A nanobody against a Saccharopolyspora subtilisin inhibitor domain-containing protein

Target sequence: MAALLLTPAMANATATTSHLTLTIASKNRAEEPRTVQLRCEPTGGTHPKAAEACKTLLAAGGNFDQIGQSQTGAQCTMVLRPVIASAHGTWQGKPVHFDKEFGNSCQATSNLGTVFDF

Starting nanobody sequence: QVQLQESGGGLVQAGGSLRLSCAASGSIFFIIRMGWYRQAPGKQRELVAAISYNGNTNYANSVKGRFTISRDNAANTVYLQMNSLKPEDTAVYYCNVLLLDRGGEAKNYWGQGTQVTVSS

In silico complex, binder last:
């Protein structure tokens, strides 16, 4: 009797998806928003800095309120042109709905780093 | 692909009230922001009120305390309750919706406008 040794199939343990649509839109003016797709694990989408954005989100556990600030302070104007930074989709299989107002787009990038640098 | 259906405009006496509504339908993944803009003859279109998915509101200074915006996320519908109306509120009111379609594009959509006329 020959025993057939079955090799275990490699399970795709990373099948959970992180797929976010990120937008920067004017709070007050109905101009066209800026929008990118971000995928993580593996990195992908249309985000111009996807790898660094994914690294930032992974370090924050996918919690946008836990993202550390990027230092760009001398470059932000004091012009009040409010924007809404939004993220909608899934993070590691869980729904994400993030929406935060900033005084201008520079402040959004300063507070949320490369995730909203597009 | 995406349709906006506006209702609720008309003629009202000063001090009166109107309620505008706008329902979005079609190929919608997510509605980020809904709102109302208005344009009087010879003037630029201006924001009246906007509301985000999470309920953050913004009002023009001229309408604060008189107008209330709300949204029903399950019905993809935004409402504008307009109280204590003044002749200077006379304008065409436009629904505006910022949404993600199922193709992953974020766009602003505009209603066709509804006339609000406030007589003294």
């Amino acid at each position: 009797m020959a025993a057939l040794l079955l090799t275990p199939a490699m399970a795709n343990a990373t099948a959970t998806t992180s797929h976010l649509t990120l937008t920067i839109a004017s709070k007050n003016r109905a101009e066209e928003p800026r929008t990118v797709q971000l995928r993580c694990e593996p990195t992908g989408g249309t985000h111009p800095k996807a790898a660094e954005a994914c690294k930032t989100l992974l370090a924050a556990g996918g919690n946008f309120d836990q993202i550390g600030q990027s230092q760009t302070g001398a470059q932000c104007t004091m012009v009040l042109r409010p924007v809404i930074a939004s993220a909608h989709g899934t993070w590691q299989g869980k729904p994400v709905h993030f929406d935060k107002e900033f005084g201008n787009s520079c402040q959004a990038t300063s507070n949320l780093g490369t995730v909203f640098d597009f | 692909q995406v349709q906006l259906q506006e209702s609720g405009g008309g003629l009202v006496q000063a001090g009166g009230s109107l309620r505008l509504s706008c329902a979005a339908s079609g190929s919608i993944f997510f509605i980020i922001r809904m709102g109302w803009y208005r344009q009087a003859p010879g003037k630029q279109r201006e924001l009246v009120a906007a509301i985000s998915y999470n309920g953050n509101t913004n009002y023009a200074n001229s309408v604060k305390g008189r107008f209330t915006i709300s949204r029903d996320n399950a019905a993809n519908t935004v409402y504008l309750q307009m109280n204590s109306l003044k002749p200077e509120d006379t304008a065409v009111y436009y629904c505006n919706v910022l949404l993600l379609d199922r193709g992953g594009e974020a766009k602003n959509y505009w209603g066709q406008g509804t006339q609000v006329t406030v007589s003294s």

The site lay across several target strands and adjoining loops. From the nanobody's CDR1, F30 rested against target H88 and H97, and I32 against T23. CDR2 reached target K27, N28 and D99, CDR3 met T21, P33 and Q37, and framework residues leaned on the target loop around N28 and A30. All structures and affinity changes described here were computed, with no experimental measurement behind them.

1. The first round paired two CDR3 substitutions, L to Y at position 98 and N to L at position 108. L98 had rested on target P33, while N108 touched A30 and hydrogen-bonded to the E31 backbone. The pair was expected to reduce affinity, so the starting design remained the incumbent. The variant could not be placed reliably on the target, and neither substitution could be singled out.

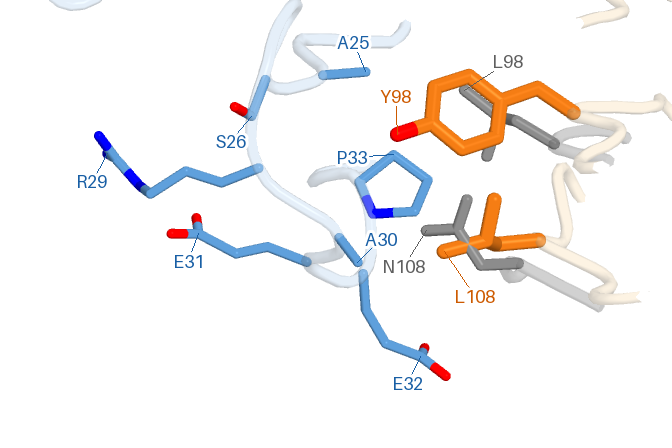
L to Y at position 98 and N to L at position 108 near target A30, E31 and P33, with old side chains gray, new ones orange and target residues blue. Dashes in these pictures mark polar contacts in a single prediction; the text goes by what most predictions agree on, which may be fewer bonds.

2. In CDR1, R to H at position 33 replaced an arginine that hydrogen-bonded to the backbone of target S26. Predicted affinity fell, and the substitution was dropped. No dependable binding geometry emerged; perhaps histidine gave up the bond without offering anything in return.

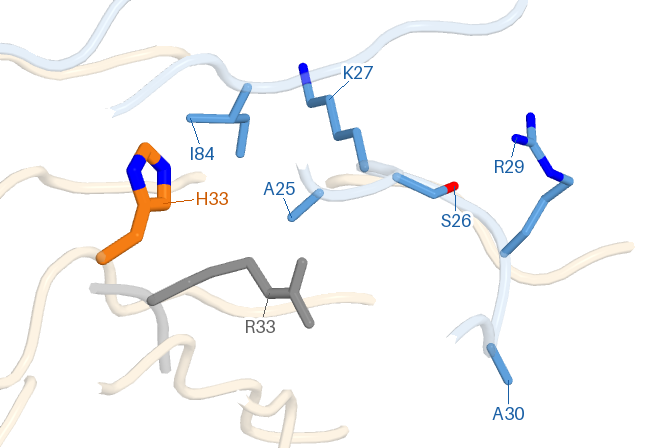
R to H at position 33, beside target S26, R29 and I84.

3. A to S at position 106 altered a CDR3 residue that only grazed target T23, E32, P33 and T35. This was expected to reduce affinity sharply, and alanine stayed. The variant's placement was uncertain, and such faint contacts did not explain why an added hydroxyl cost so much.

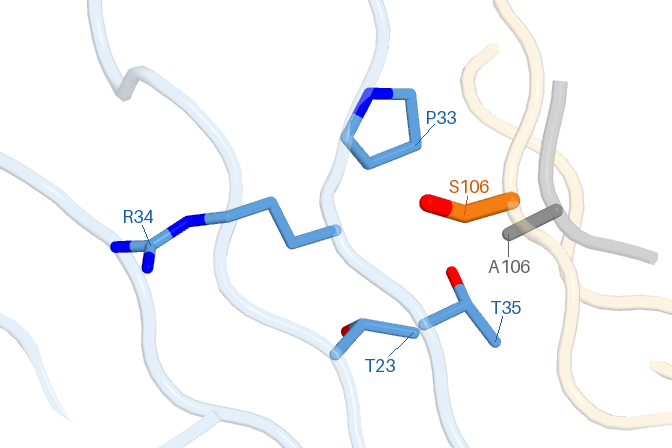
A to S at position 106, overlaid on the earlier pose near target T23, P33 and T35.

4. R to I at position 33 again removed the arginine bonded to the target's S26 backbone. A large gain in affinity was predicted, making this the incumbent. I33 settled against target I84, and framework Y37 and L47 shifted from target N28 to K27, with Y37 also meeting R29. An aliphatic side chain probably suited I84 better than arginine or histidine did, and removing a positive charge near target K27 and R29 may have contributed.

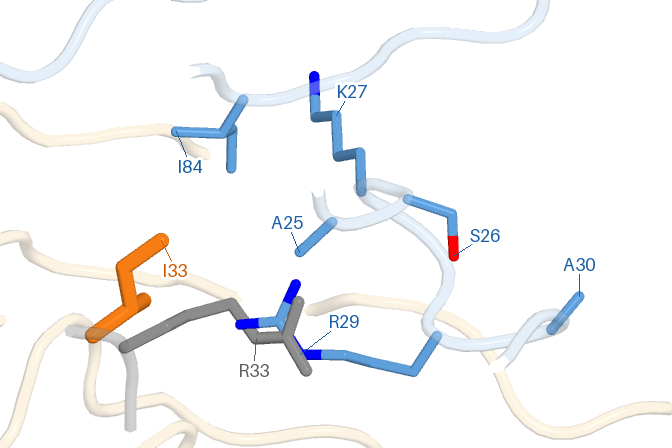
R to I at position 33, with target S26, K27, R29 and I84.

5. F to V at position 30 came together with G to D at position 103. F30 had lain against target H88 and H97; G103, in CDR3, had no lasting contact. The combination was expected to enhance affinity, and both were carried forward. V30 kept only H88, and D103 found no steady partner. Nanobody F29 and Y53 now reached H88, and the Y53 backbone bonded to target D99. The smaller valine may have let its neighbours close in, although neither substitution was tested alone.

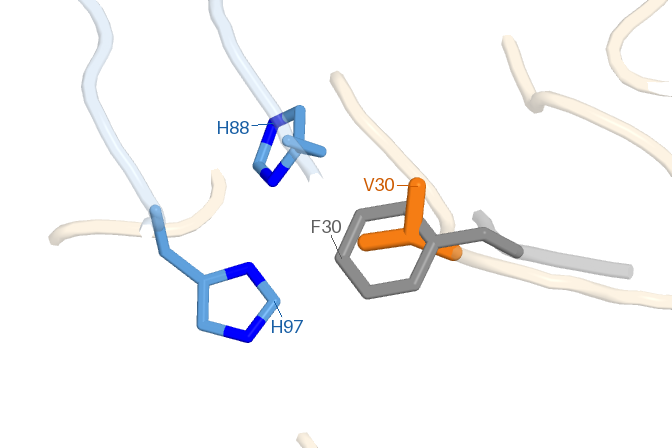
F to V at position 30, beside target H88 and H97.

6. In CDR2, N to R at position 58 changed a residue lying against target K27. Predicted affinity hardly moved, and the incumbent stood. The arginine touched target K27 and P82 and formed a salt bridge with E101, but repulsion from the nearby K27 plausibly cancelled the benefit.

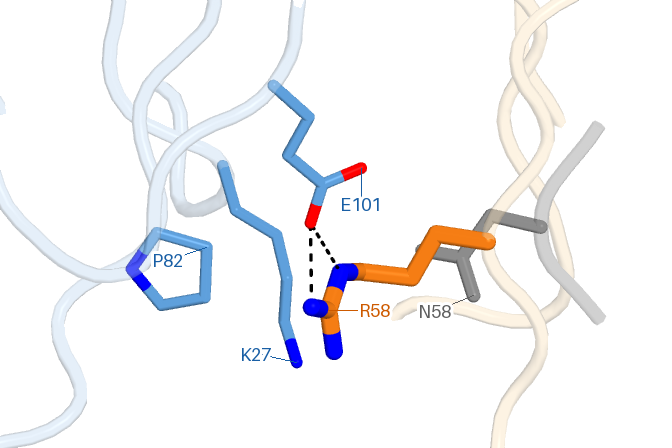
N to R at position 58, among target K27, P82 and E101.

7. Y to T at position 53 replaced a CDR2 tyrosine that lay against target H88 and H97, hydrogen-bonded to H97, and bonded through its backbone to D99. The substitution was expected to reduce affinity greatly and was discarded. T53 merely brushed D99, and neighbouring N54 lost backbone-mediated bonds with H97 and D99. New hydrogen bonds elsewhere apparently could not replace a ring covering both histidines.

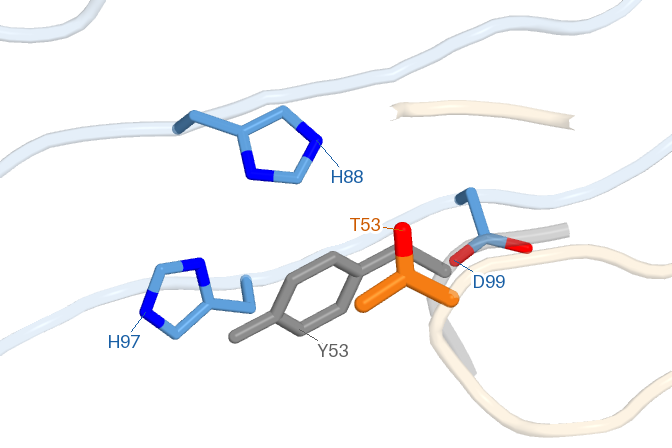
Y to T at position 53, facing target H88, H97 and D99.

8. L to F at position 98 enlarged the side chain resting on target P33. Affinity was predicted to be essentially unchanged, so leucine remained. F98 reached target T23 as well as P33, while nanobody I33 lost its contact with I84. The ring seemed to fit, but only by trading one contact for another.

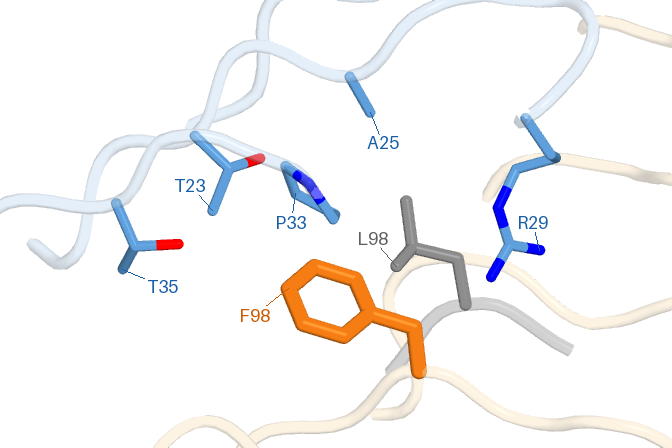
L to F at position 98, near target T23 and P33.

9. Y to L at position 53 put an aliphatic side chain where tyrosine had engaged target H88, H97 and D99. Modelled affinity dropped steeply, leaving the incumbent in place. Leucine retained only H97, and nanobody N54 lost its packing and backbone bond with D99. Hydrophobicity alone therefore appeared insufficient here.

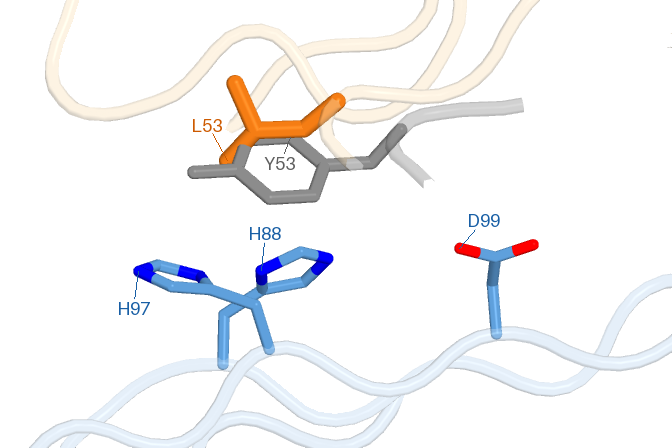
Y to L at position 53, with target H88, H97 and D99.

10. This round combined V to F at position 30 with L to N at position 98, whose old side chains touched target H88 and P33 respectively. Together they were expected to reduce affinity substantially, and neither was kept. There was no reliable pose to inspect. Restored bulk at 30 or a polar amide against the proline could each have been responsible.

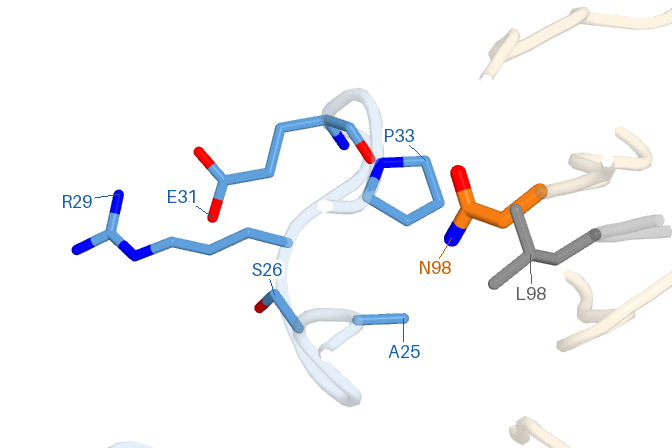
L to N at position 98, near target A25, R29 and P33.

11. In CDR3, L to Y at position 100 replaced a leucine sitting on target T21. The predicted loss of affinity was large, and the incumbent held. Tyrosine actually touched target T21, T23 and H88 and hydrogen-bonded to T23 and the T21 backbone. However, nanobody F29 left H88 and Y53 lost its backbone bond to D99, suggesting that the larger ring gained its contacts by displacing more valuable ones.

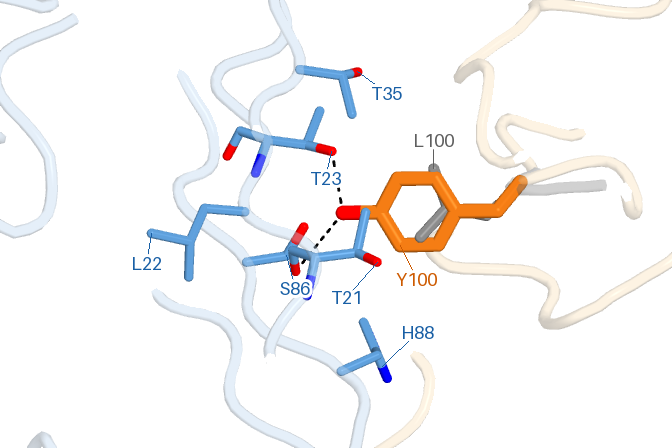
L to Y at position 100, among target T21, T23 and H88.

12. V to L at position 30 was paired with L to M at position 98, again changing the residues on target H88 and P33. The pair was expected to reduce affinity severely and was set aside. No trustworthy pose was obtained. Both replacements were hydrophobic, so size or shape may have mattered, but their effects could not be separated.

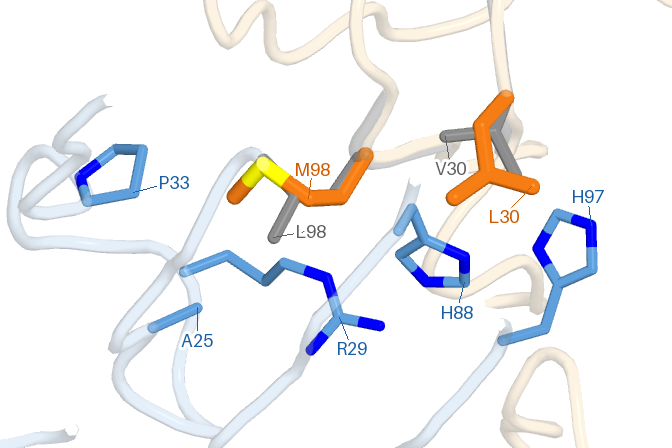
V to L at position 30 and L to M at position 98, overlaid on the earlier pose near target P33, H88 and H97.

13. Y to P at position 53 exchanged the tyrosine contacting target H88, H97 and D99 for a residue that constrains the backbone. Much weaker binding was predicted, and tyrosine stayed. P53 scarcely reached D99, and nanobody N54 lost its bonds to H97 and D99. Proline has neither an aromatic ring nor a backbone NH, and probably disturbed both the packing and the loop.

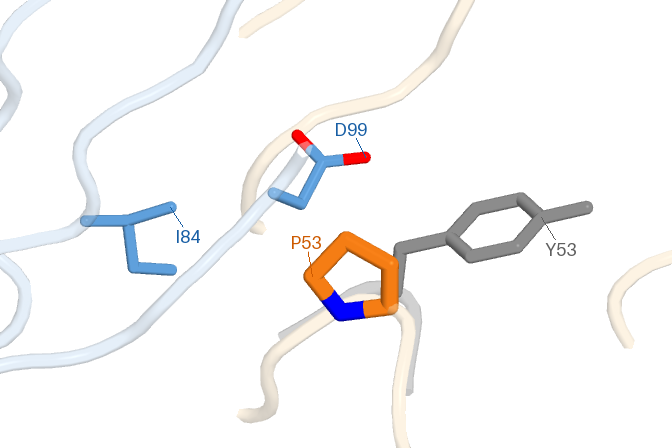
Y to P at position 53, with the old nanobody overlaid on the new pose near target I84 and D99.

14. F to Y at position 29 accompanied N to D at position 108. F29 had rested on target H88, while N108 by now only skimmed R29. Expected affinity stayed about level, and the pair was not adopted. Y29 kept H88 and bonded to the target's G89 backbone, and D108 formed a salt bridge with R29. These polar contacts may only have repaid the cost of shedding water, or the substitutions may have offset each other.

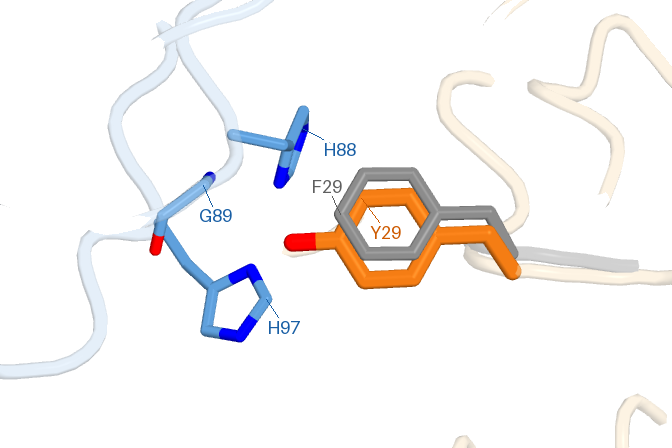
F to Y at position 29, beside target H88, G89 and H97.

15. I to L at position 33 moved the branch in a side chain lying against target R29 and I84. This made no appreciable difference to predicted affinity, and isoleucine was retained. Leucine kept both contacts, suggesting that aliphatic character mattered more here than exact shape.

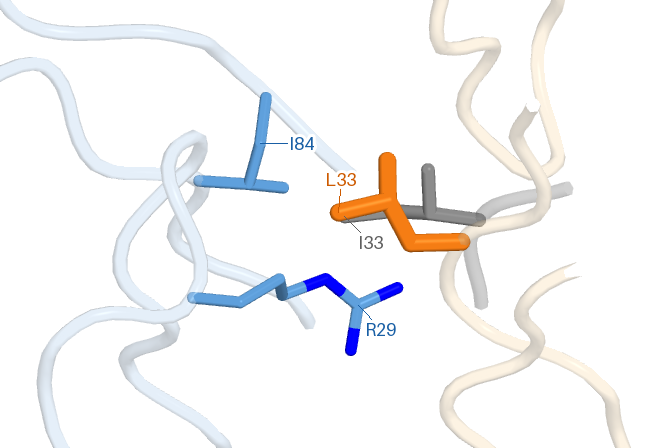
I to L at position 33, with target R29 and I84.

16. Y to N at position 53 offered a small amide in place of the tyrosine contacting target H88, H97 and D99. It was expected to reduce affinity markedly and was rejected. N53 made only glancing contact with H88 and D99, and nanobody N54 again lost its bonds to H97 and D99. Hydrogen-bonding capacity without the ring seemed inadequate too.

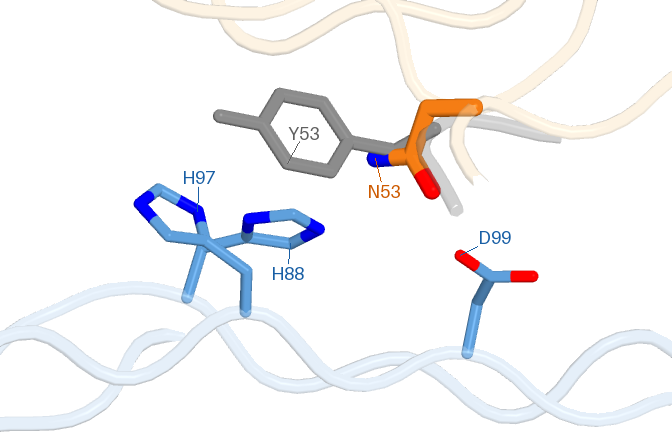
Y to N at position 53, facing target H88, H97 and D99.

17. L to A at position 100 trimmed the side chain resting on target T21. The substitution was expected to enhance affinity, and the variant became the incumbent. Alanine itself hardly reached T21, but the backbone of nanobody D101 now hydrogen-bonded to it, and F29 extended onto target G89. Less bulk probably let CDR3 approach the strand, consistent with the opposite result for tyrosine.

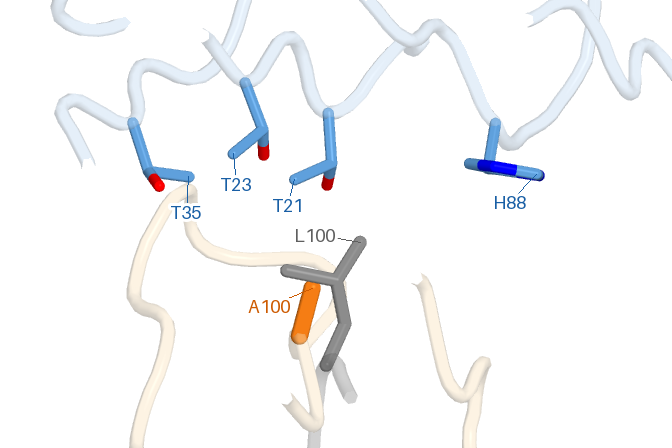
L to A at position 100, near target T21, T23 and T35.

The best design came from round 17 and was predicted to bind far more strongly than the start, with a confidently modelled interface. It carried F to V at position 30, R to I at position 33, L to A at position 100 and G to D at position 103.

Final sequence: QVQLQESGGGLVQAGGSLRLSCAASGSIFVIIIMGWYRQAPGKQRELVAAISYNGNTNYANSVKGRFTISRDNAANTVYLQMNSLKPEDTAVYYCNVLLADRDGEAKNYWGQGTQVTVSS

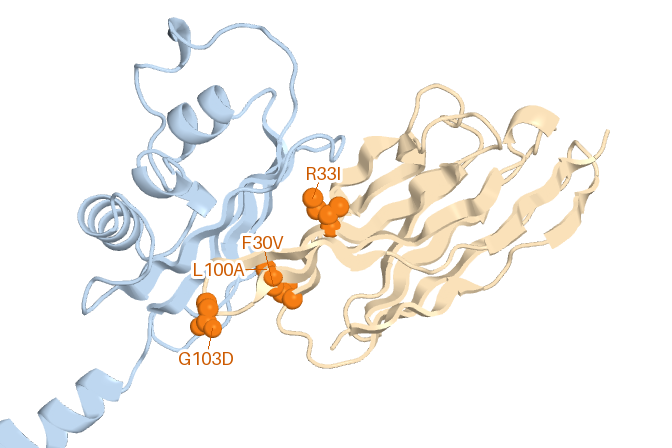
The whole final complex, with the target pale blue, the nanobody pale orange and side chains that differ from the start as orange spheres.

For this target, the predictions favored tyrosine at nanobody position 53, covering target H88 and H97 while the surrounding CDR2 residues hydrogen-bonded to D99. Threonine, leucine, proline and asparagine were all costly there, although no other aromatic was tried. Position 33 did best with isoleucine or leucine against target R29 and I84, and position 100 with a small side chain beside T21. Leucine or phenylalanine served at 98, against target P33. Valine at 30, next to an aromatic residue at 29, appeared to suit target H88, though that evidence came only from paired substitutions.

The predictions argued against arginine or histidine at 33, tyrosine's bulk at 100 and serine at 106. Variants with added salt bridges at 58 or 108 brought no net gain. On this evidence, a new contact was unlikely to pay if it loosened the nanobody's modelled hold on target H88, H97 and D99.